# Substitutions in a nanobody against a diguanylate cyclase

The starting design is a 122-residue nanobody, modelled against a largely helical patch of a diguanylate cyclase from Paraglaciecola agarilytica.

Target sequence: MIDIDYFKQFNDEYGHLVADDQLKLTASTLKESLHRPTDITARYGGEEFICVLPDTGAEGAKQVAERILRHIRALEIPHKLSPHKYLTVSVGTASIEAKQNYNTDLTALADRNLYKAKNTGRNKAI

Starting nanobody: QVQLVESGGGSVQPGESLRLSCQASGRILSDMIVAWYRQAPGKQRELVARIYRGGTTFYGDSAWGRFTISRDNTRNTVYLQMTSLNVEDTAVYYCNGLRLRISPSSLFSIYWGRGTQVTVSS

Co-folded model of the target and the binder:
Amino acid sequence: MIDIDYFKQFNDEYGHLVADDQLKLTASTLKESLHRPTDITARYGGEEFICVLPDTGAEGAKQVAERILRHIRALEIPHKLSPHKYLTVSVGTASIEAKQNYNTDLTALADRNLYKAKNTGRNKAI
Amino acid sequence: QVQLVESGGGSVQPGESLRLSCQASGRILSDMIVAWYRQAPGKQRELVARIYRGGTTFYGDSAWGRFTISRDNTRNTVYLQMTSLNVEDTAVYYCNGLRLRISPSSLFSIYWGRGTQVTVSS
Repeated sequence: MIDIDYFKQFNDEYGHLVADDQLKLTASTLKESLHRPTDITARYGGEEFICVLPDTGAEGAKQVAERILRHIRALEIPHKLSPHKYLTVSVGTASIEAKQNYNTDLTALADRNLYKAKNTGRNKAI
Repeated sequence: QVQLVESGGGSVQPGESLRLSCQASGRILSDMIVAWYRQAPGKQRELVARIYRGGTTFYGDSAWGRFTISRDNTRNTVYLQMTSLNVEDTAVYYCNGLRLRISPSSLFSIYWGRGTQVTVSS
């Protein structure tokens, strides 16, 4: 689960058309951060994205999340109202084994970790 | 209008090296995020390498350990040094530039070169 930090403030400062371009650039950057043909990126909500990484354990998911963070930071998109000066994202990760409990919480666990990332300073992955 | 022009493509034998160059009309390449993409016949276009304005680089899996992207702002040029080429590297190589320019209607502009052919055959 990926969420754009301070997106409402970005939209308010730069306007909807510029914010739409930012969403497009984020989406393409996420897609290029996932190199395997089985990896999927999708828009989950207004400023939220989801990445699905088949055959990827918790360490692999964390490595992909850190790569996403580096790619977004390297864009250096100005964000006046962010304390980070630039547009950043926050990431929540989750992973399960194929034979483990399939409980419906994989998305919920990733969302919970996204919430932690946002509440502990943003611009990070948990 | 900004134009990206690739050069340095050609035919080589397996194991040889090539250096591709990308230049922009005007001296604005230093203001761009620049990438090399390639497209082999019957395949989708894939990222080879990217260099950000701050000098950070990223490489696609096919380029890892063999290719190097670099930027020379004094020459307004981005290079792709390719070594240990093999037949699977045969493709059209495209320069791509992304320039962040905030206006009331847009955040960025994207520019593509016309591509340069690289052919690796014995």

Numbering runs sequentially along each chain, without an antibody scheme. In the binder's CDR3, L98, L100, I102, L107 and F108 cover target Y14, V18, D21, Q22, L25, I77 and P78. Binder I33, Y52 and F58 rest along the target helix bearing H71, A74 and L75, while binder R50 and R53 pair with target E32 and E76.

Every structure and outcome here comes from computation, with no assay behind it. Each mutant carries one substitution in the parent, the best binder design so far.

## P to V at position 104

P104, in CDR3, only grazes target L17 and V18. Might valine be expected to bind more poorly?

No; predicted binding is similar, and the parent stays. Valine is just as peripheral. Elsewhere, binder T56 meets target A74, and binder R53 loses its salt bridge.

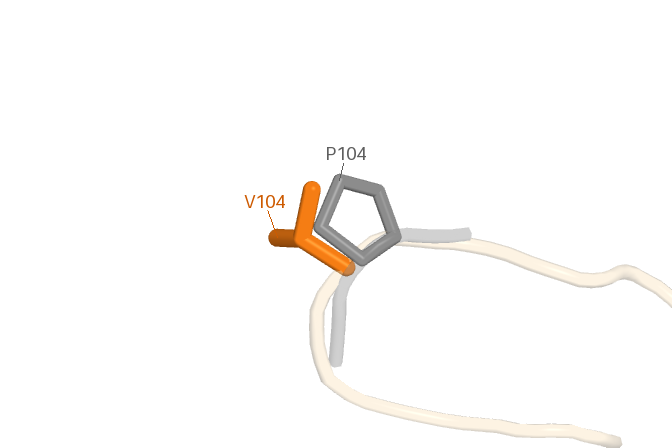
P to V at position 104, with the old side chain gray and the new orange; target residues, blue in close-ups, are too distant to appear here. Each close-up shows one of several predicted models, with close polar atoms joined by dashes; some don't hold up in repeat predictions, and the text doesn't count them.

## F to V at position 108

F108, in CDR3, lies against target D21 and L25. Is the valine mutant predicted to be a poorer binder than the parent?

Yes, far poorer, with no reliable placement on the target. Valine probably cannot fill the space the ring occupies.

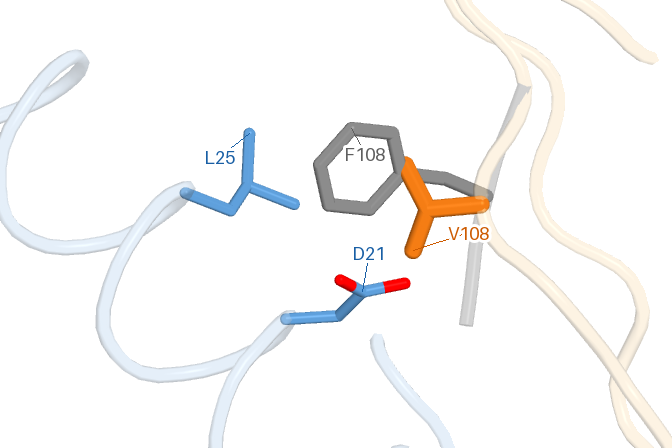
F to V at position 108, overlaid on the parent's pose, with target D21 and L25.

## F to L at position 58

F58, in CDR2, rests on target H71. Would you expect leucine to keep, gain or lose binding?

A gain is predicted, and this mutant becomes the parent. Leucine retains H71, and binder T56 now meets target A74. A smaller side chain may let CDR2 settle closer.

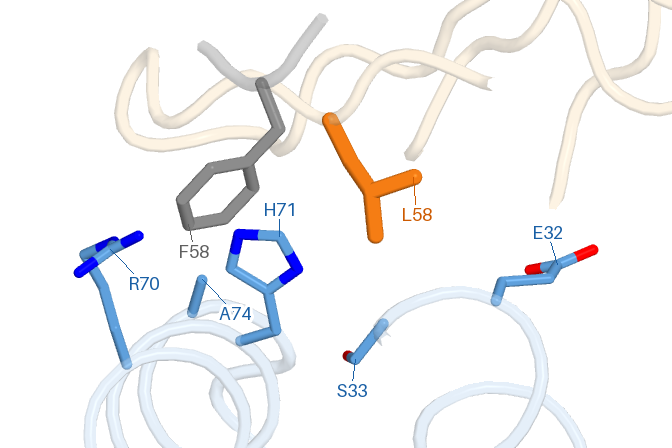
F to L at position 58, with target E32, S33, R70, H71 and A74.

## S to R at position 105

S105, in CDR3, skims target L17, V18 and D21. Might arginine weaken binding?

No; modelled binding is about the same, so serine stays. Arginine leans on L17, but this contact at the rim seems to add little.

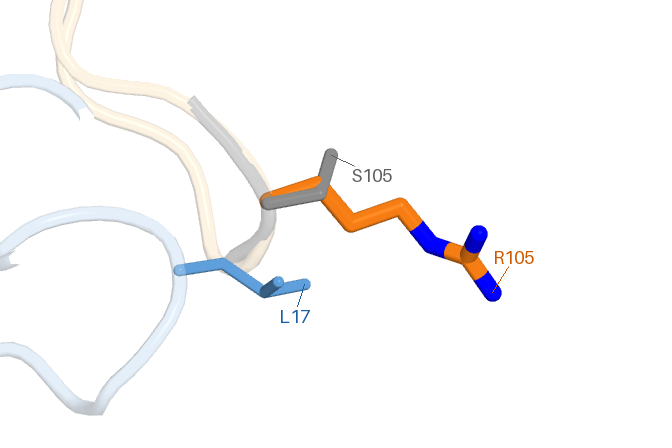
S to R at position 105, beside target L17.

## L to Y at position 107

L107, in CDR3, nestles among target V18, D21, Q22 and I77, its backbone hydrogen-bonded to D21. Does tyrosine make a poorer binder?

Yes, a much poorer one in the prediction, which yields no trustworthy pose. The site appears fitted to leucine, and a long ring would probably crowd it.

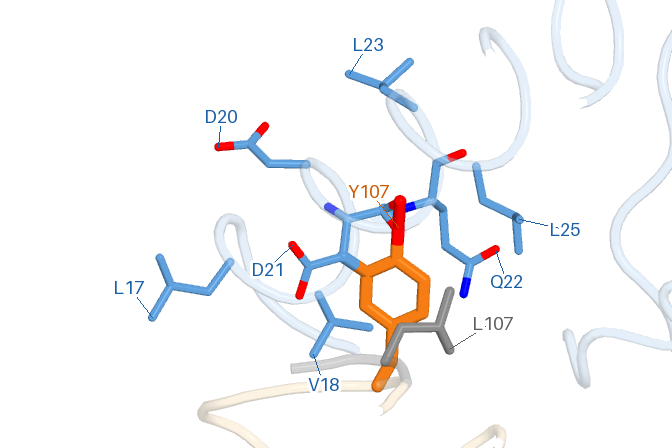
L to Y at position 107, with nearby target residues including V18, D21, Q22 and L25.

## S to Q at position 105

S105 sits at the fringe of target L17, V18 and D21. Does glutamine keep, gain or lose binding?

It is expected to keep it, and the parent stands. Glutamine only brushes L17 and D21, so its amide presumably faces water.

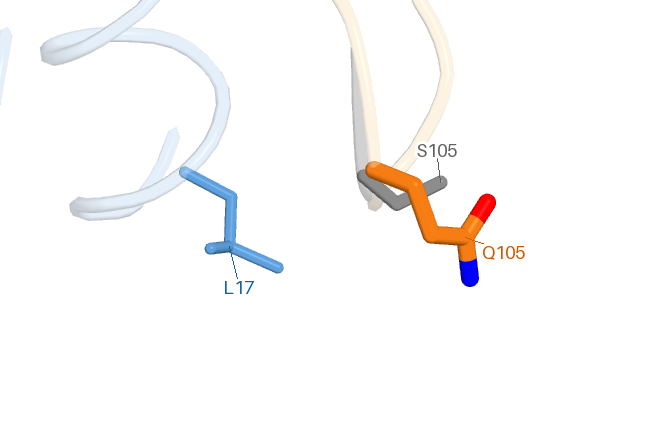
S to Q at position 105, beside target L17.

## R to M at position 53

R53, in CDR2, hydrogen-bonds to the backbone of target L75 and E76 and forms a salt bridge with E76. Should we expect methionine to bind more poorly?

Yes, far poorer binding is predicted, and the pose becomes uncertain. Methionine can make neither interaction. Since the position 104 mutant tolerates losing the salt bridge, the backbone hydrogen bonding may matter more.

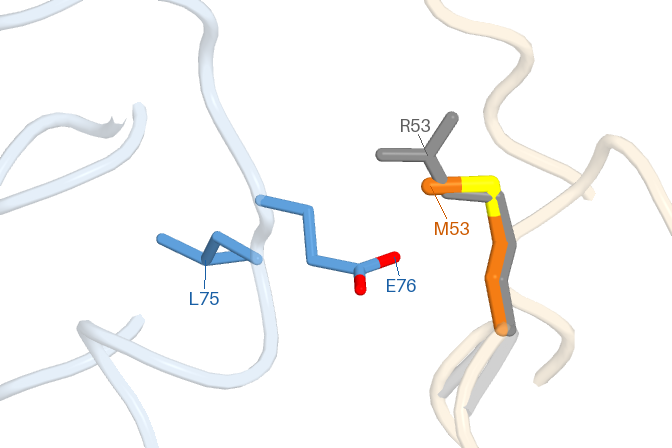
R to M at position 53, overlaid on the parent's pose, with target L75 and E76.

## I to T at position 102

I102, in CDR3, touches target Y14 and P78. Is the threonine mutant a poorer binder?

Yes, it is computed to be poorer. Threonine holds no consistent contact with the target, probably being too small and polar to span those two rings.

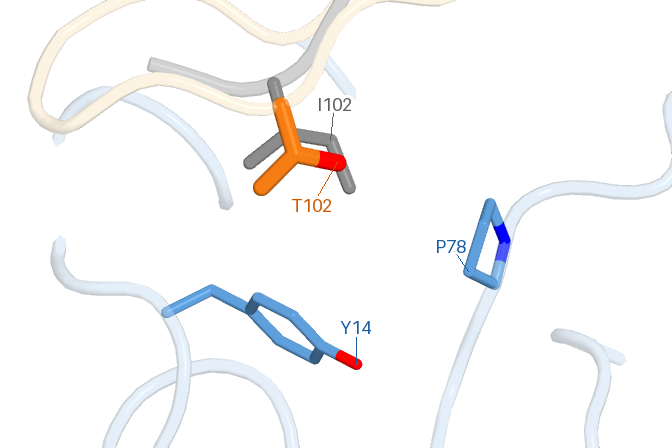
I to T at position 102, with target Y14 and P78.

## S to L at position 106

S106, in CDR3, scarcely reaches target V18 and D21. Will leucine keep, gain or lose binding?

A large loss is predicted, with no dependable pose. Serine's sparse contacts do not explain this; perhaps the loop has no room for bulk here.

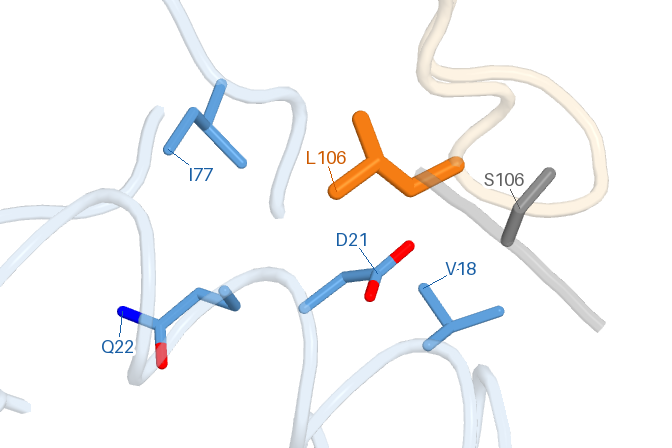
S to L at position 106, overlaid on the parent's pose, with target V18, D21, Q22 and I77.

## S to I at position 105

S105 makes only glancing contact with target L17, V18 and D21. Might hydrophobic isoleucine bind more poorly?

No; similar binding is expected, and serine is retained. Isoleucine rests on L17, yet charged, polar and nonpolar replacements all fare alike, suggesting an exposed position.

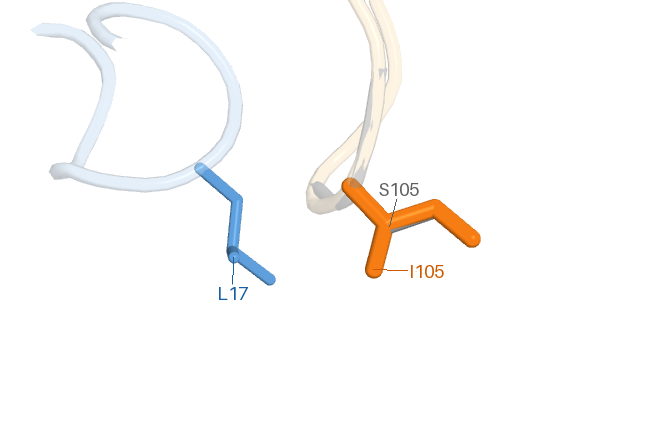
S to I at position 105, beside target L17.

## L to I at position 107

L107 fits between target V18, D21, Q22 and I77. Does its isomer, isoleucine, make a poorer binder?

Yes, far poorer by prediction, and no convincing complex emerges. Size and hydrophobicity are preserved, so shape is the likely cause: branching nearer the backbone may spoil the fit or the backbone hydrogen bond to D21.

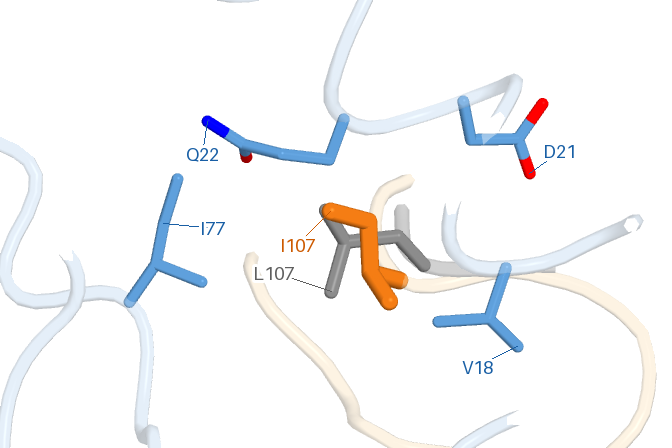
L to I at position 107, with target V18, D21, Q22 and I77.

## R to V at position 50

R50, in CDR2, forms a salt bridge with target E32. Would valine keep, gain or lose binding?

It is expected to lose heavily, and the binder cannot be placed with confidence. A short, neutral side chain presumably leaves E32 without its countercharge.

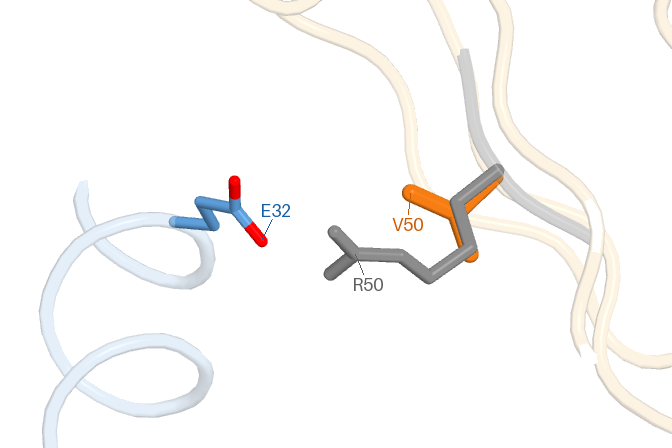
R to V at position 50, overlaid on the parent's pose, with target E32.

## I to N at position 102

I102 spans target Y14 and P78. Might asparagine be expected to bind more poorly?

Yes, weaker binding is predicted. Like threonine, asparagine finds no lasting contact, which suggests that this patch prefers a nonpolar partner.

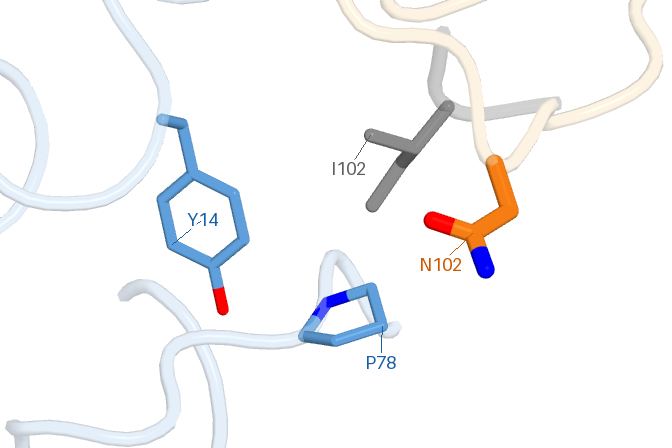
I to N at position 102, with target Y14 and P78.

## L to Y at position 100

L100, in CDR3, leans on target I77. Is the tyrosine mutant a poorer binder than the parent?

No, it is predicted to be better, and it becomes the parent, keeping L58. Tyrosine reaches target L25, L75, E76, I77 and P78 and hydrogen-bonds to the L75 backbone.

Binder R53 gives up its own bond to that backbone and presses against E76. Binder Y37 loses a hydrogen bond to target E32, and binder Y52 loses contact with target H71. The ring's broader packing and new bond apparently outweigh these losses.

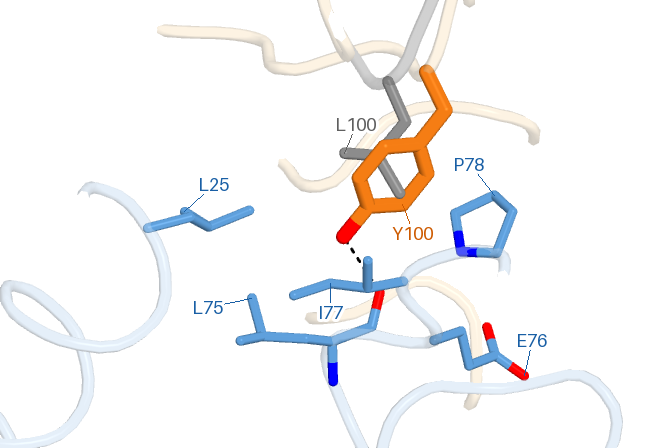
L to Y at position 100, with target L25, L75, E76, I77 and P78.

## G to R at position 54

G54, in CDR2, hardly meets target E76. Do you expect arginine to keep, gain or lose binding?

Predicted binding holds level, so glycine stays. Arginine lies against E76 and forms a salt bridge with it, perhaps redundantly, since binder R53 already pairs with that charge.

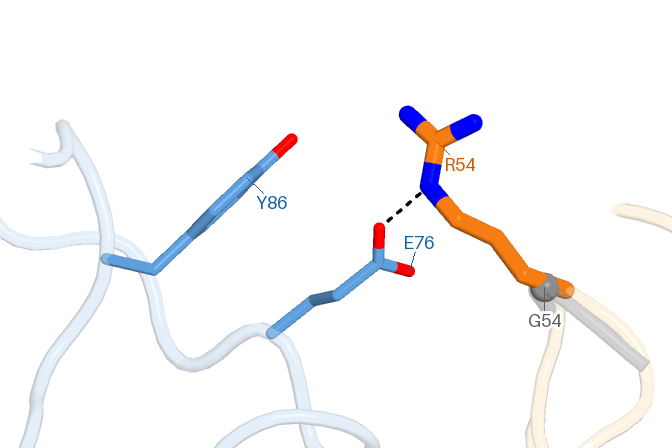
G to R at position 54, with target E76 and Y86.

## F to W at position 108

F108 covers target D21 and L25. Might the larger tryptophan bind more poorly?

Yes, much poorer binding is expected, with no credible pose. Taken with valine, this suggests a space closely matched to phenylalanine.

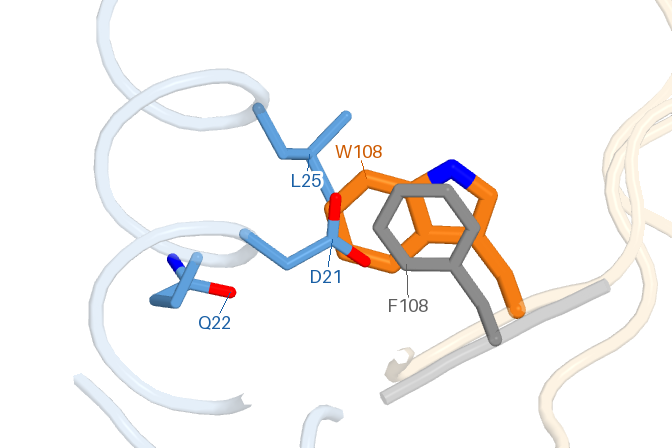
F to W at position 108, with target D21, Q22 and L25.

## R to G at position 50

R50 pairs with target E32. Is the glycine mutant a poorer binder?

Yes, it is modelled as far poorer, and its placement is unresolved. Glycine and valine both remove the charge, pointing to the salt bridge as the likely common cause.

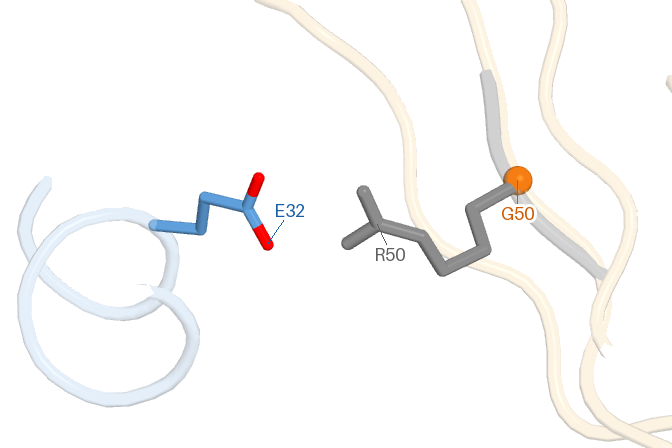
R to G at position 50, overlaid on the parent's pose, with target E32.

## Y to F at position 52

Y52, in CDR2, sits on target A74 and L75. Does phenylalanine keep, gain or lose binding?

It is predicted to gain, and the substitution is kept. The ring touches the same residues, so the contacts leave the gain unexplained; possibly the hydroxyl is costly to bury on this nonpolar surface.

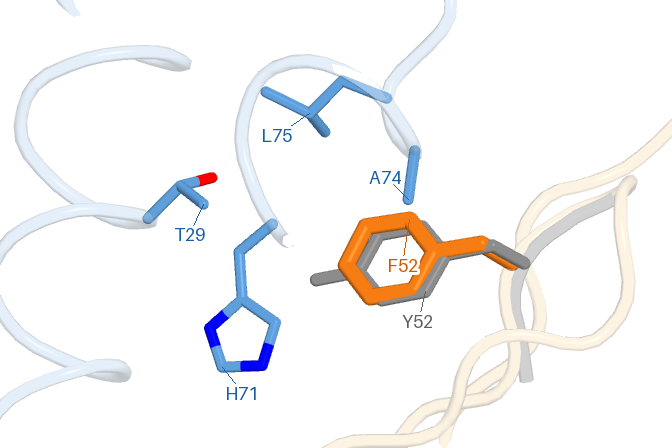
Y to F at position 52, with target T29, H71, A74 and L75.

## The resulting design and what the target favors

The best design combines F to L at position 58, L to Y at position 100 and Y to F at position 52, and is predicted to bind far better than the start, in a confidently modelled complex.

Final nanobody: QVQLVESGGGSVQPGESLRLSCQASGRILSDMIVAWYRQAPGKQRELVARIFRGGTTLYGDSAWGRFTISRDNTRNTVYLQMTSLNVEDTAVYYCNGLRYRISPSSLFSIYWGRGTQVTVSS

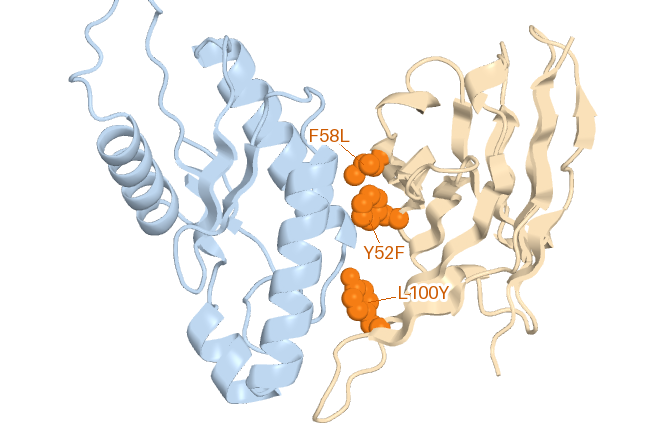
The whole final complex, with the target pale blue, the binder pale orange and the substituted side chains as orange spheres.

The predictions favor a closely fitted, largely hydrophobic CDR3: leucine at 107 and phenylalanine at 108 against the target helix around D21, isoleucine at 102 on target Y14 and P78, and tyrosine at 100 reaching the target's L75 backbone. In CDR2 they favor phenylalanine at 52 and leucine at 58 along target H71, A74 and L75, with arginines at 50 and 53 answering target E32 and E76.

They argue against removing either arginine, reshaping binder positions 107 or 108, making 102 polar, or putting leucine's bulk at 106. Binder position 105 accepts varied side chains and 54 accepts arginine, but added contacts there bring no predicted gain.